The target was a type II toxin-antitoxin system HicB family antitoxin from Herbaspirillum.

Target sequence: MELLLAIQKDENSVFGVTVPAIEGCFSWGDTLEEAVKNARDAIEMHLDATLEIGGEIGIANVELDEVKRNFENAHFVFIEIDDRKVDRSPERINISVPRFVLNKIDDYVETRHESRSGFLARAALRTISEESDIDNTTHAPA

Starting nanobody, numbered sequentially along the chain: QVQLVESGGGLVQPGRSLRLSCAASGYPISKGFMAWYRQAPGKQRELVASIDIVGYTMYADSVKGRFTISRDNGKNTVYLQMNSLKPEDTAVYYCNVAFKNYWGQGTQVTVSS

Structure prediction before any mutation:
């Protein structure tokens, strides 16, 4: 995805970066180039952290002309963010699941106001996260 | 409105530690970008540490490994733990919200033998 950065260097000794499309996502650097590199890292960390806590990724639709009015004397930079890790677009897939397992999933989600696909996605992400954190096999499984 | 009150400064010997506090009112720090700045006499104010809404921290090279920014959302307070203090850390320290003009009075830190 392509994101706008608003970069200002005024009374502070650094280039401060605001990401208008992502509330609460800010960065800074000693040079313009450093500020942009740091902003990329901050954006990716913000998206990763929001996904881990199960929050919705808040990416606002921003109008360049409005942002320019709100950020006088700013440098504006468009950056490309690899959104494959955070692409929330659903993809339809066909899977085979043992019937007794599917029945357990359906019984579970029916009482919790959750879809089959929502449960599967959530469970998969949780399992991947836990195994990635302890991939040396020294910890008990969840 | 937004008020920021810095405290915890003082006179310390080189190599000692201090912990600064920034109590905020009128702004929930859990939802913002918080930063510590410092200004030495005759120098520009410089950013030394920041913490964002998801807890991601950044540090100036001059303090990296010695300073730690943190927050307590329950107390609406941001902290700066300053270890291994050096004479060049002598400055007035300020906290700030999201690069805004919300500045407190600051707290003086003096590192001298």
């Amino acid at each position: 995805m392509e994101l706008l950065l608003a970069i200002q260097k005024d009374e502070n000794s650094v280039f401060g970066v605001t990401v208008p499309a992502i509330e609460g996502c800010f960065s800074w650097g000693d040079t313009l180039e450093e500020a942009v590199k740091n902003a990329r890292d901050a954006i990716e960390m913000h998206l990763d952290a929001t996904l881990e806590i199960g929050g919705e990724i808040g990416i606002a639709n921003v109008e360049l002309d409005e942002v320019k009015r709100n950020f006088e004397n700013a440098h504006f930079v468009f950056i490309e963010i690899d959104d494959r890790k955070v692409d929330r677009s659903p993809e339809r897939i066909n899977i085979s699941v043992p019937r007794f397992v599917l029945n357990k999933i359906d019984d579970y989600v029916e009482t919790r106001h959750e879809s089959r696909s929502g449960f599967l996605a959530r469970a998969a992400l949780r399992t991947i996260s836990e195994e990635s954190d302890i991939d040396n096999t020294t910890h008990a499984p969840a | 409105q937004v008020q920021l009150v810095e405290s915890g400064g003082g006179l310390v010997q080189p190599g000692r530690s201090l912990r600064l506090s920034c109590a905020a009112s009128g702004y929930p720090i859990s939802k913002g970008f918080m930063a510590w700045y410092r200004q030495a006499p005759g120098k520009q104010r410089e950013l030394v540490a920041s913490i964002d809404i998801v807890g991601y921290t950044m540090y100036a090279d001059s303090v990296k490994g010695r300073f730690t920014i943190s927050r307590d959302n329950g107390k609406n307070t941001v902290y700066l733990q300053m270890n291994s203090l050096k004479p060049e850390d002598t400055a007035v320290y300020y906290c700030n919200v999201a690069f805004k003009n919300y500045w407190g009075q600051g707290t003086q830190v003096t590192v001298s033998s």

All structures and binding outcomes here were predicted by computer rather than measured.

## Mutant 1: Y59T

Y59T yielded a binder predicted to grip the target about as firmly as the starting design, which remained the working design. In CDR2, tyrosine and threonine alike only grazed target Trp28, suggesting that the ring contributed little. A new hydrogen bond from binder Gln44 to target Ser13 brought no evident benefit.

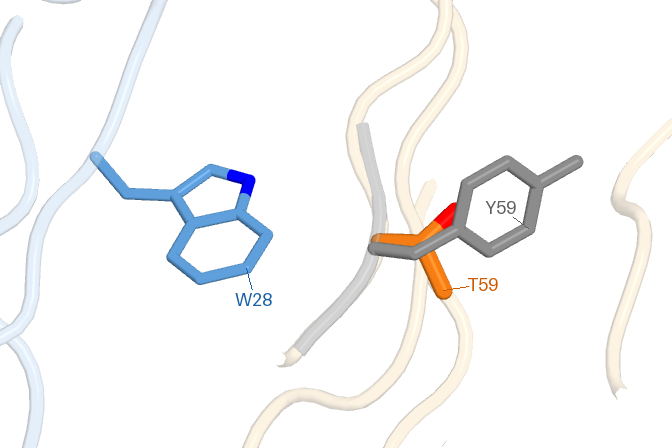
Y59T beside target Trp28, with the old side chain gray, the new one orange and target residues blue. Each close-up shows one of several predicted models, with close polar atoms joined by dashes; the text counts only contacts that most of the models share.

## Mutant 2: S50R/Y59S

With S50R/Y59S present, the binder's predicted hold loosened greatly. Ser50 in CDR2 had hydrogen-bonded to target Trp28, and the mutant could not be placed reliably. A long, charged arginine may fit poorly where serine sat, although the edit at 59 could also have contributed.

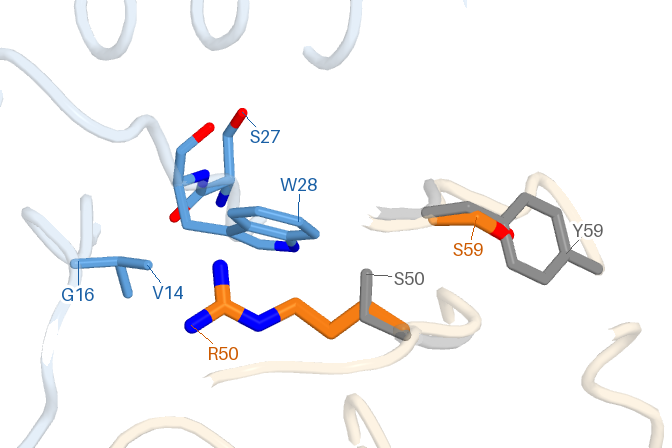
S50R/Y59S laid onto the earlier pose, near target Val14, Gly16, Ser27 and Trp28.

## Mutant 3: A98W/N101Y

The model suggested that A98W/N101Y hindered recognition of the target. In CDR3, Ala98 had rested against target Phe26, while Asn101 had brushed target Glu11. Two large rings might have crowded this surface, but no dependable pose emerged to show it.

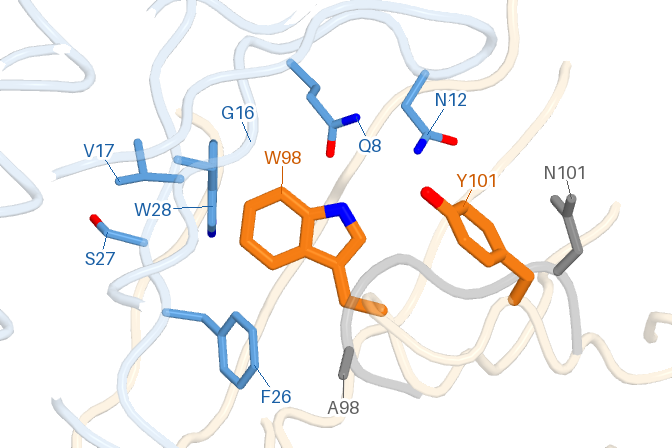
A98W/N101Y laid onto the earlier pose, near target Gln8, Asn12, Gly16, Phe26 and Trp28.

## Mutant 4: S50N/Y59G

With S50N/Y59G, predicted binding went down sharply, and the binder's placement became uncertain. Asparagine can form hydrogen bonds, but its longer reach may not reproduce serine's bond to target Trp28. Glycine at 59 could also have made the binder's backbone too flexible.

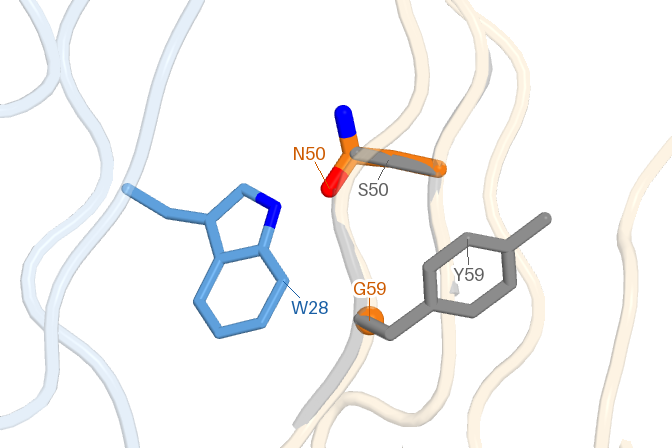
S50N/Y59G laid onto the earlier pose, beside target Trp28.

## Mutant 5: S50G/F99W

The model estimated that S50G/F99W greatly diminished binding, and it found no trustworthy pose. The edits removed the hydroxyl that bonded to target Trp28 and enlarged a CDR3 ring that had lain against target Gly16, Phe26 and Trp28. Every replacement of binder Ser50 had accompanied a large loss, which suggested a need for serine, though none was tested alone.

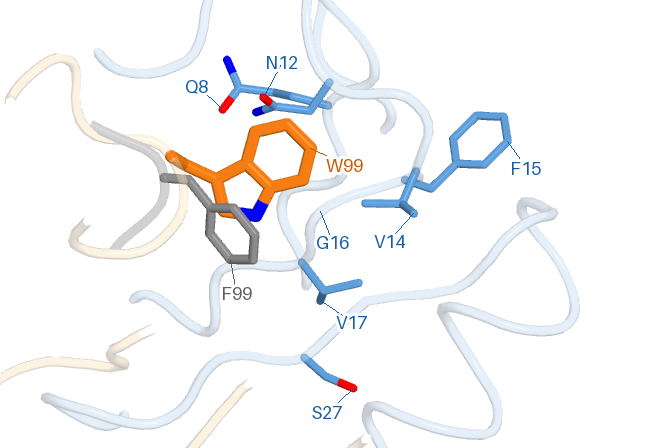
F99W laid onto the earlier pose, near target Gln8, Asn12, Val14, Gly16 and Ser27.

## Mutant 6: D52N/Y59N

Weaker binding was computed for D52N/Y59N. In CDR2, Asp52 and Tyr59 had made only marginal contact with target Gly24 and Trp28, respectively, and the mutant's pose was unresolved. The lost negative charge may have mattered, but such slight contacts did not explain the result.

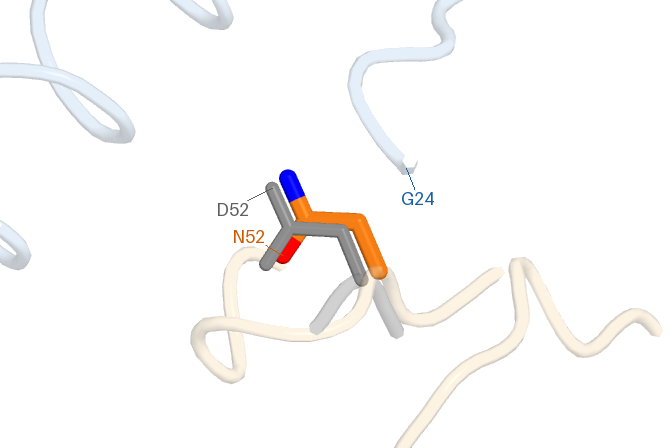
D52N beside target Gly24.

## Mutant 7: I53V

I53V yielded a binder predicted to grip the target more firmly, and it became the working design. Both side chains in CDR2 lay against target Gly24, so the contacts did not reveal the cause. Glycine leaves the target's backbone exposed, and the shorter valine may have fitted against it more comfortably.

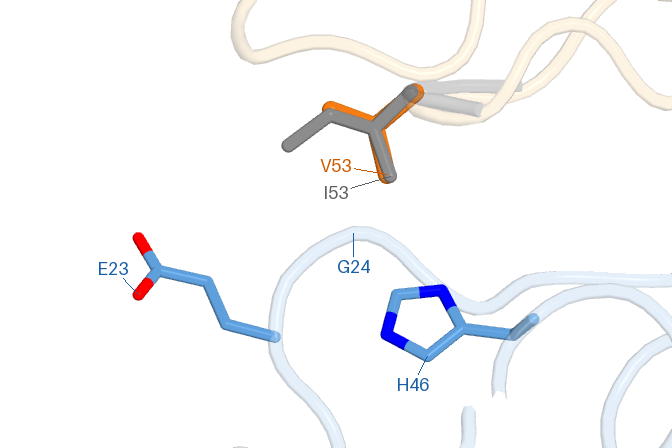
I53V among target Glu23, Gly24 and His46.

## Mutant 8: P28T

Once P28T was added, the predicted hold loosened relative to the I53V working design. Neither residue at this CDR1 position contacted the target consistently. Elsewhere, binder Gln44 and Arg45 lost hydrogen bonds to the backbone of target Asn12 and Ser13, and binder Phe99 left target Trp28. Proline restricts backbone motion, so it may have helped indirectly by shaping its loop.

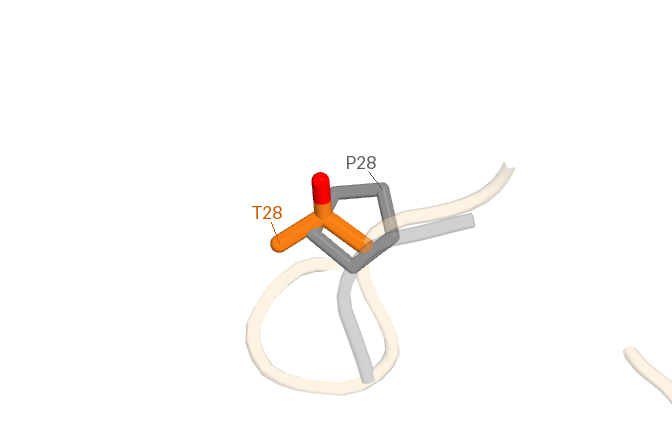
P28T, with no target residue close enough to be drawn.

## Mutant 9: F33Y/A98F

The model suggested that F33Y/A98F severely hindered recognition. In CDR1, Phe33 had contacted target Phe26, and Tyr33 also reached Thr18, Gly24 and Cys25, hydrogen-bonding to the Cys25 backbone. Binder Phe98 added target Gly16 to its Phe26 contact. However, binder Gln44 and Arg45 lost their hydrogen bonds to the target's Glu11–Ser13 backbone. Extra contacts evidently did not ensure a better fit, and bulk at 98 was a plausible culprit, as with tryptophan.

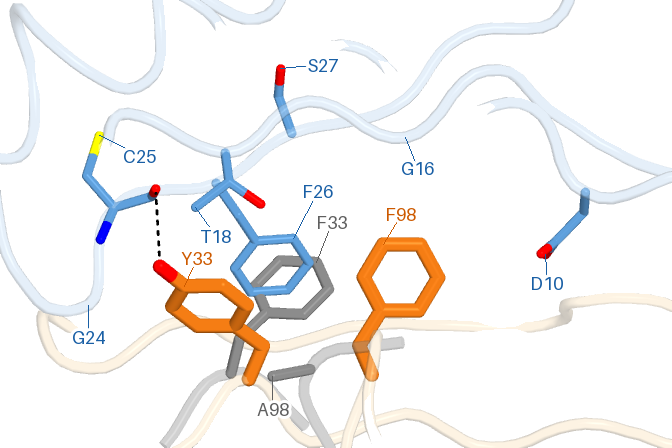
F33Y/A98F near target Gly16, Thr18, Gly24, Cys25 and Phe26.

## Mutant 10: A98P

With A98P, predicted binding went up, and the edit joined I53V in the working design. Proline kept alanine's contact with target Phe26, but the pose shifted. Binder Phe33 gained contacts with target Thr18 and Gly24, and binder Ser50 with Phe26. A compact, rigid residue may have set CDR3 favorably without crowding. The hydrogen bonds to the target's Glu11–Ser13 backbone disappeared here too, so they seemed dispensable in this pose.

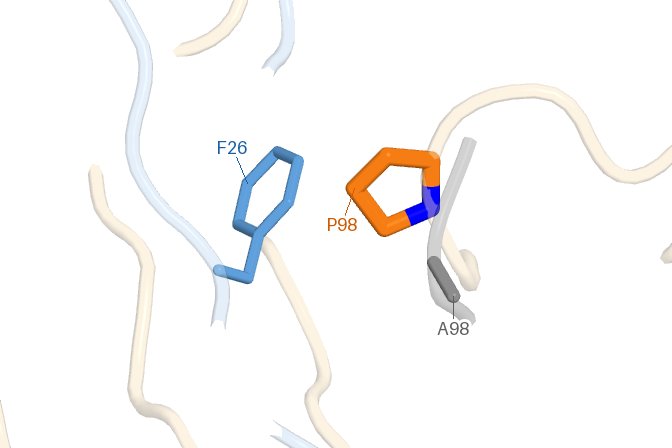
A98P beside target Phe26, with the old binder laid onto the new pose.

## Mutant 11: F99Y

The model estimated that F99Y greatly diminished binding. In the working design, binder Phe99 now nestled against target Gln8, Lys9, Asp10 and Gly16. Tyrosine gave up these contacts and merely skimmed target Phe26, from which binder Asp52 also withdrew. The site probably lacked room for an added hydroxyl, consistent with the earlier loss involving tryptophan.

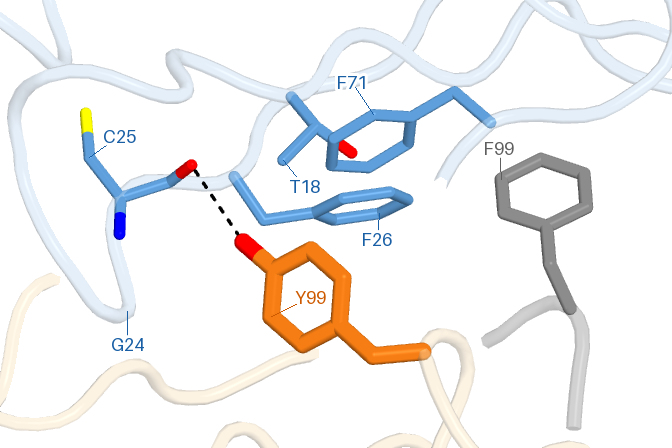
F99Y near target Thr18, Gly24, Cys25 and Phe26, with the old binder laid onto the new pose.

## Mutant 12: V54T

Essentially unaltered binding was computed for V54T, and the working design kept valine. Val54 in CDR2 touched Met45, His46 and Ala49 on a target helix, and threonine retained all but Ala49. The two side chains have similar branched shapes, which may have mattered more than polarity.

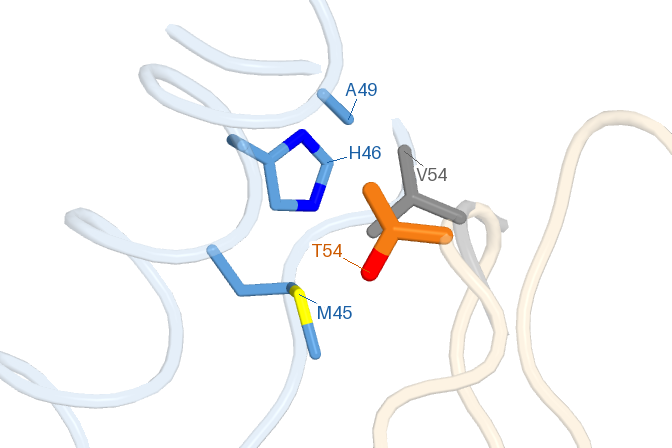
V54T against target Met45, His46 and Ala49.

## Mutant 13: F33Y/Y56F

F33Y/Y56F yielded a binder predicted to grip more firmly, and both edits entered the working design. Binder residue 33 still lay against target Thr18, Gly24 and Phe26, and CDR2 residue 56 against target Asp41, Ala42 and Met45. Binder Asp52 gained a hydrogen bond to the target's Phe26 backbone. Phenylalanine may have suited the partly nonpolar helix face, but neither edit could be credited alone. Tyr33 was at least tolerated here, which pointed further toward Phe98 as the problem in mutant 9.

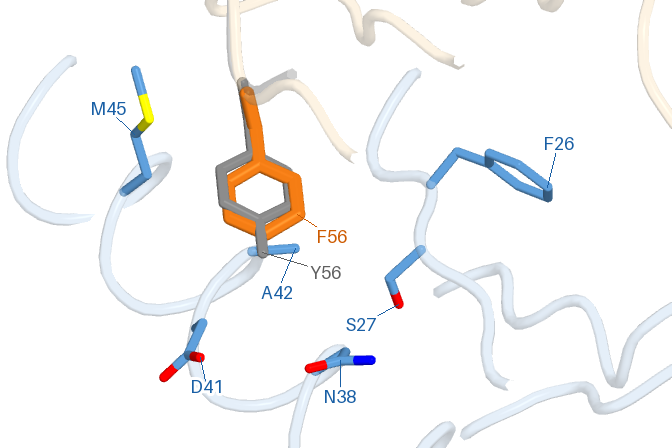
Y56F near target Phe26, Asn38, Asp41, Ala42 and Met45.

## Mutant 14: V53T

With V53T present, the predicted hold stayed about the same, so valine was retained. Threonine preserved the contact and backbone-to-backbone hydrogen bond with target Gly24 and added another bond to that backbone. Meanwhile, binder Asp52 exchanged its contact and hydrogen bond with target Phe26 for contact with His46. Gain and loss may have canceled.

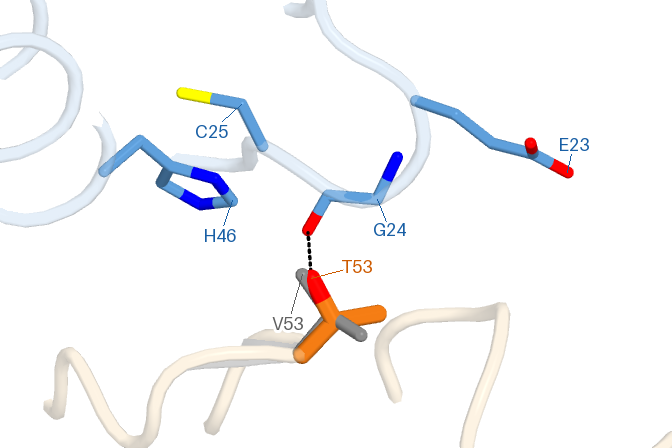
V53T among target Glu23, Gly24, Cys25 and His46.

## Mutant 15: D52N/F56L

The model suggested that D52N/F56L severely hindered recognition, leaving the binder without a credible placement. Binder Asp52 had bonded to the target's Phe26 backbone, and binder Phe56 had covered target Asp41, Ala42 and Met45. Asparagine alters hydrogen bonding and leucine lacks a broad, flat face, so either could have been responsible.

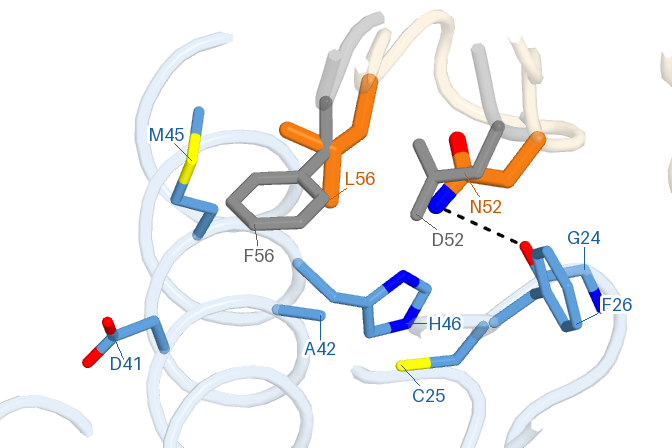
D52N/F56L near target Gly24, Phe26, Asp41, Ala42, Met45 and His46.

## Mutant 16: V54I/F56P

With V54I/F56P, predicted binding went down, and the working design was kept. The pose shifted, with binder Ile54 trading target Met45 for Thr50, and binder Pro56 giving up target Asp41 and Ala42 while reaching Ala49. Binder Asp52 again left target Phe26 for His46. New contacts of binder Leu47 with target Val14 and binder Phe99 with target Phe26 did not compensate. Losing the ring at 56 was a plausible cause, though the edits were not separated.

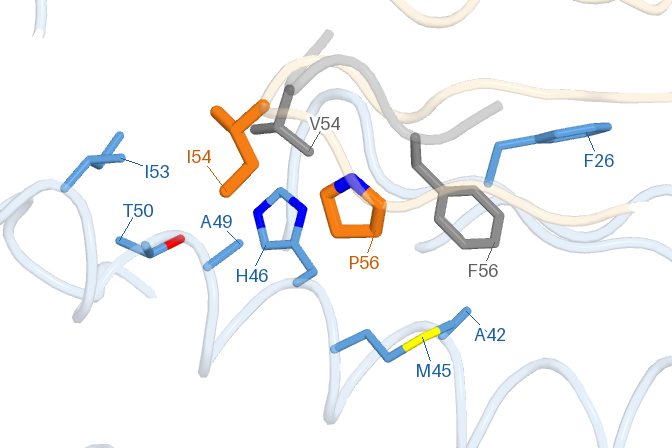
V54I/F56P near target Phe26, Ala42, Met45, His46, Ala49 and Thr50.

## The resulting design

The best design, from mutant 13, carried F33Y/I53V/Y56F/A98P. It was predicted to bind far better than the starting nanobody, with moderate confidence in its modelled interface.

Final sequence: QVQLVESGGGLVQPGRSLRLSCAASGYPISKGYMAWYRQAPGKQRELVASIDVVGFTMYADSVKGRFTISRDNGKNTVYLQMNSLKPEDTAVYYCNVPFKNYWGQGTQVTVSS

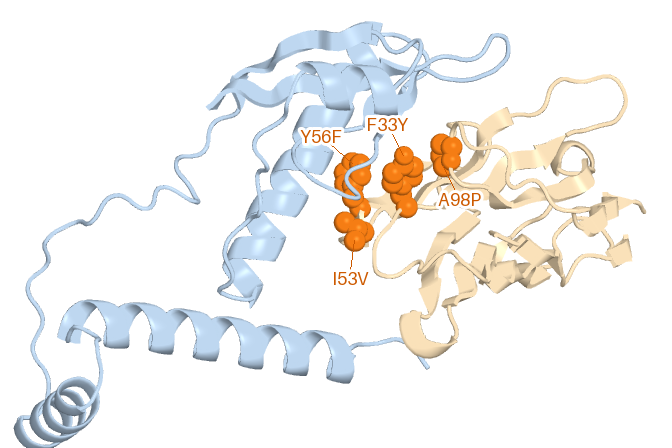
The final complex, with the target pale blue, the binder pale orange and side chains that differ from the start as orange spheres.

## What the target wants from a binder

The predictions favored a close fit around target Gly24, Phe26 and Trp28. On the binder, this meant an aromatic ring at 33, a small branched valine or threonine at 53, and a compact proline at 98. Ser50 and Asp52 supplied hydrogen bonds to target Trp28 and the Phe26 backbone, while binder Leu47 and Met58 also lay against Trp28.

On the target's Asp41–Ala49 helical stretch, the predictions favored binder phenylalanine at 56, with valine or threonine at 54. The patch formed by target Gln8, Lys9, Asp10 and Gly16 was best served by binder Phe99.

The clearest edits to avoid, each tested alone, were tyrosine at binder position 99 and threonine in place of binder Pro28. Paired edits also argued, less conclusively, against replacing binder Ser50 or Asp52, putting large rings at 98, or removing the ring at 56.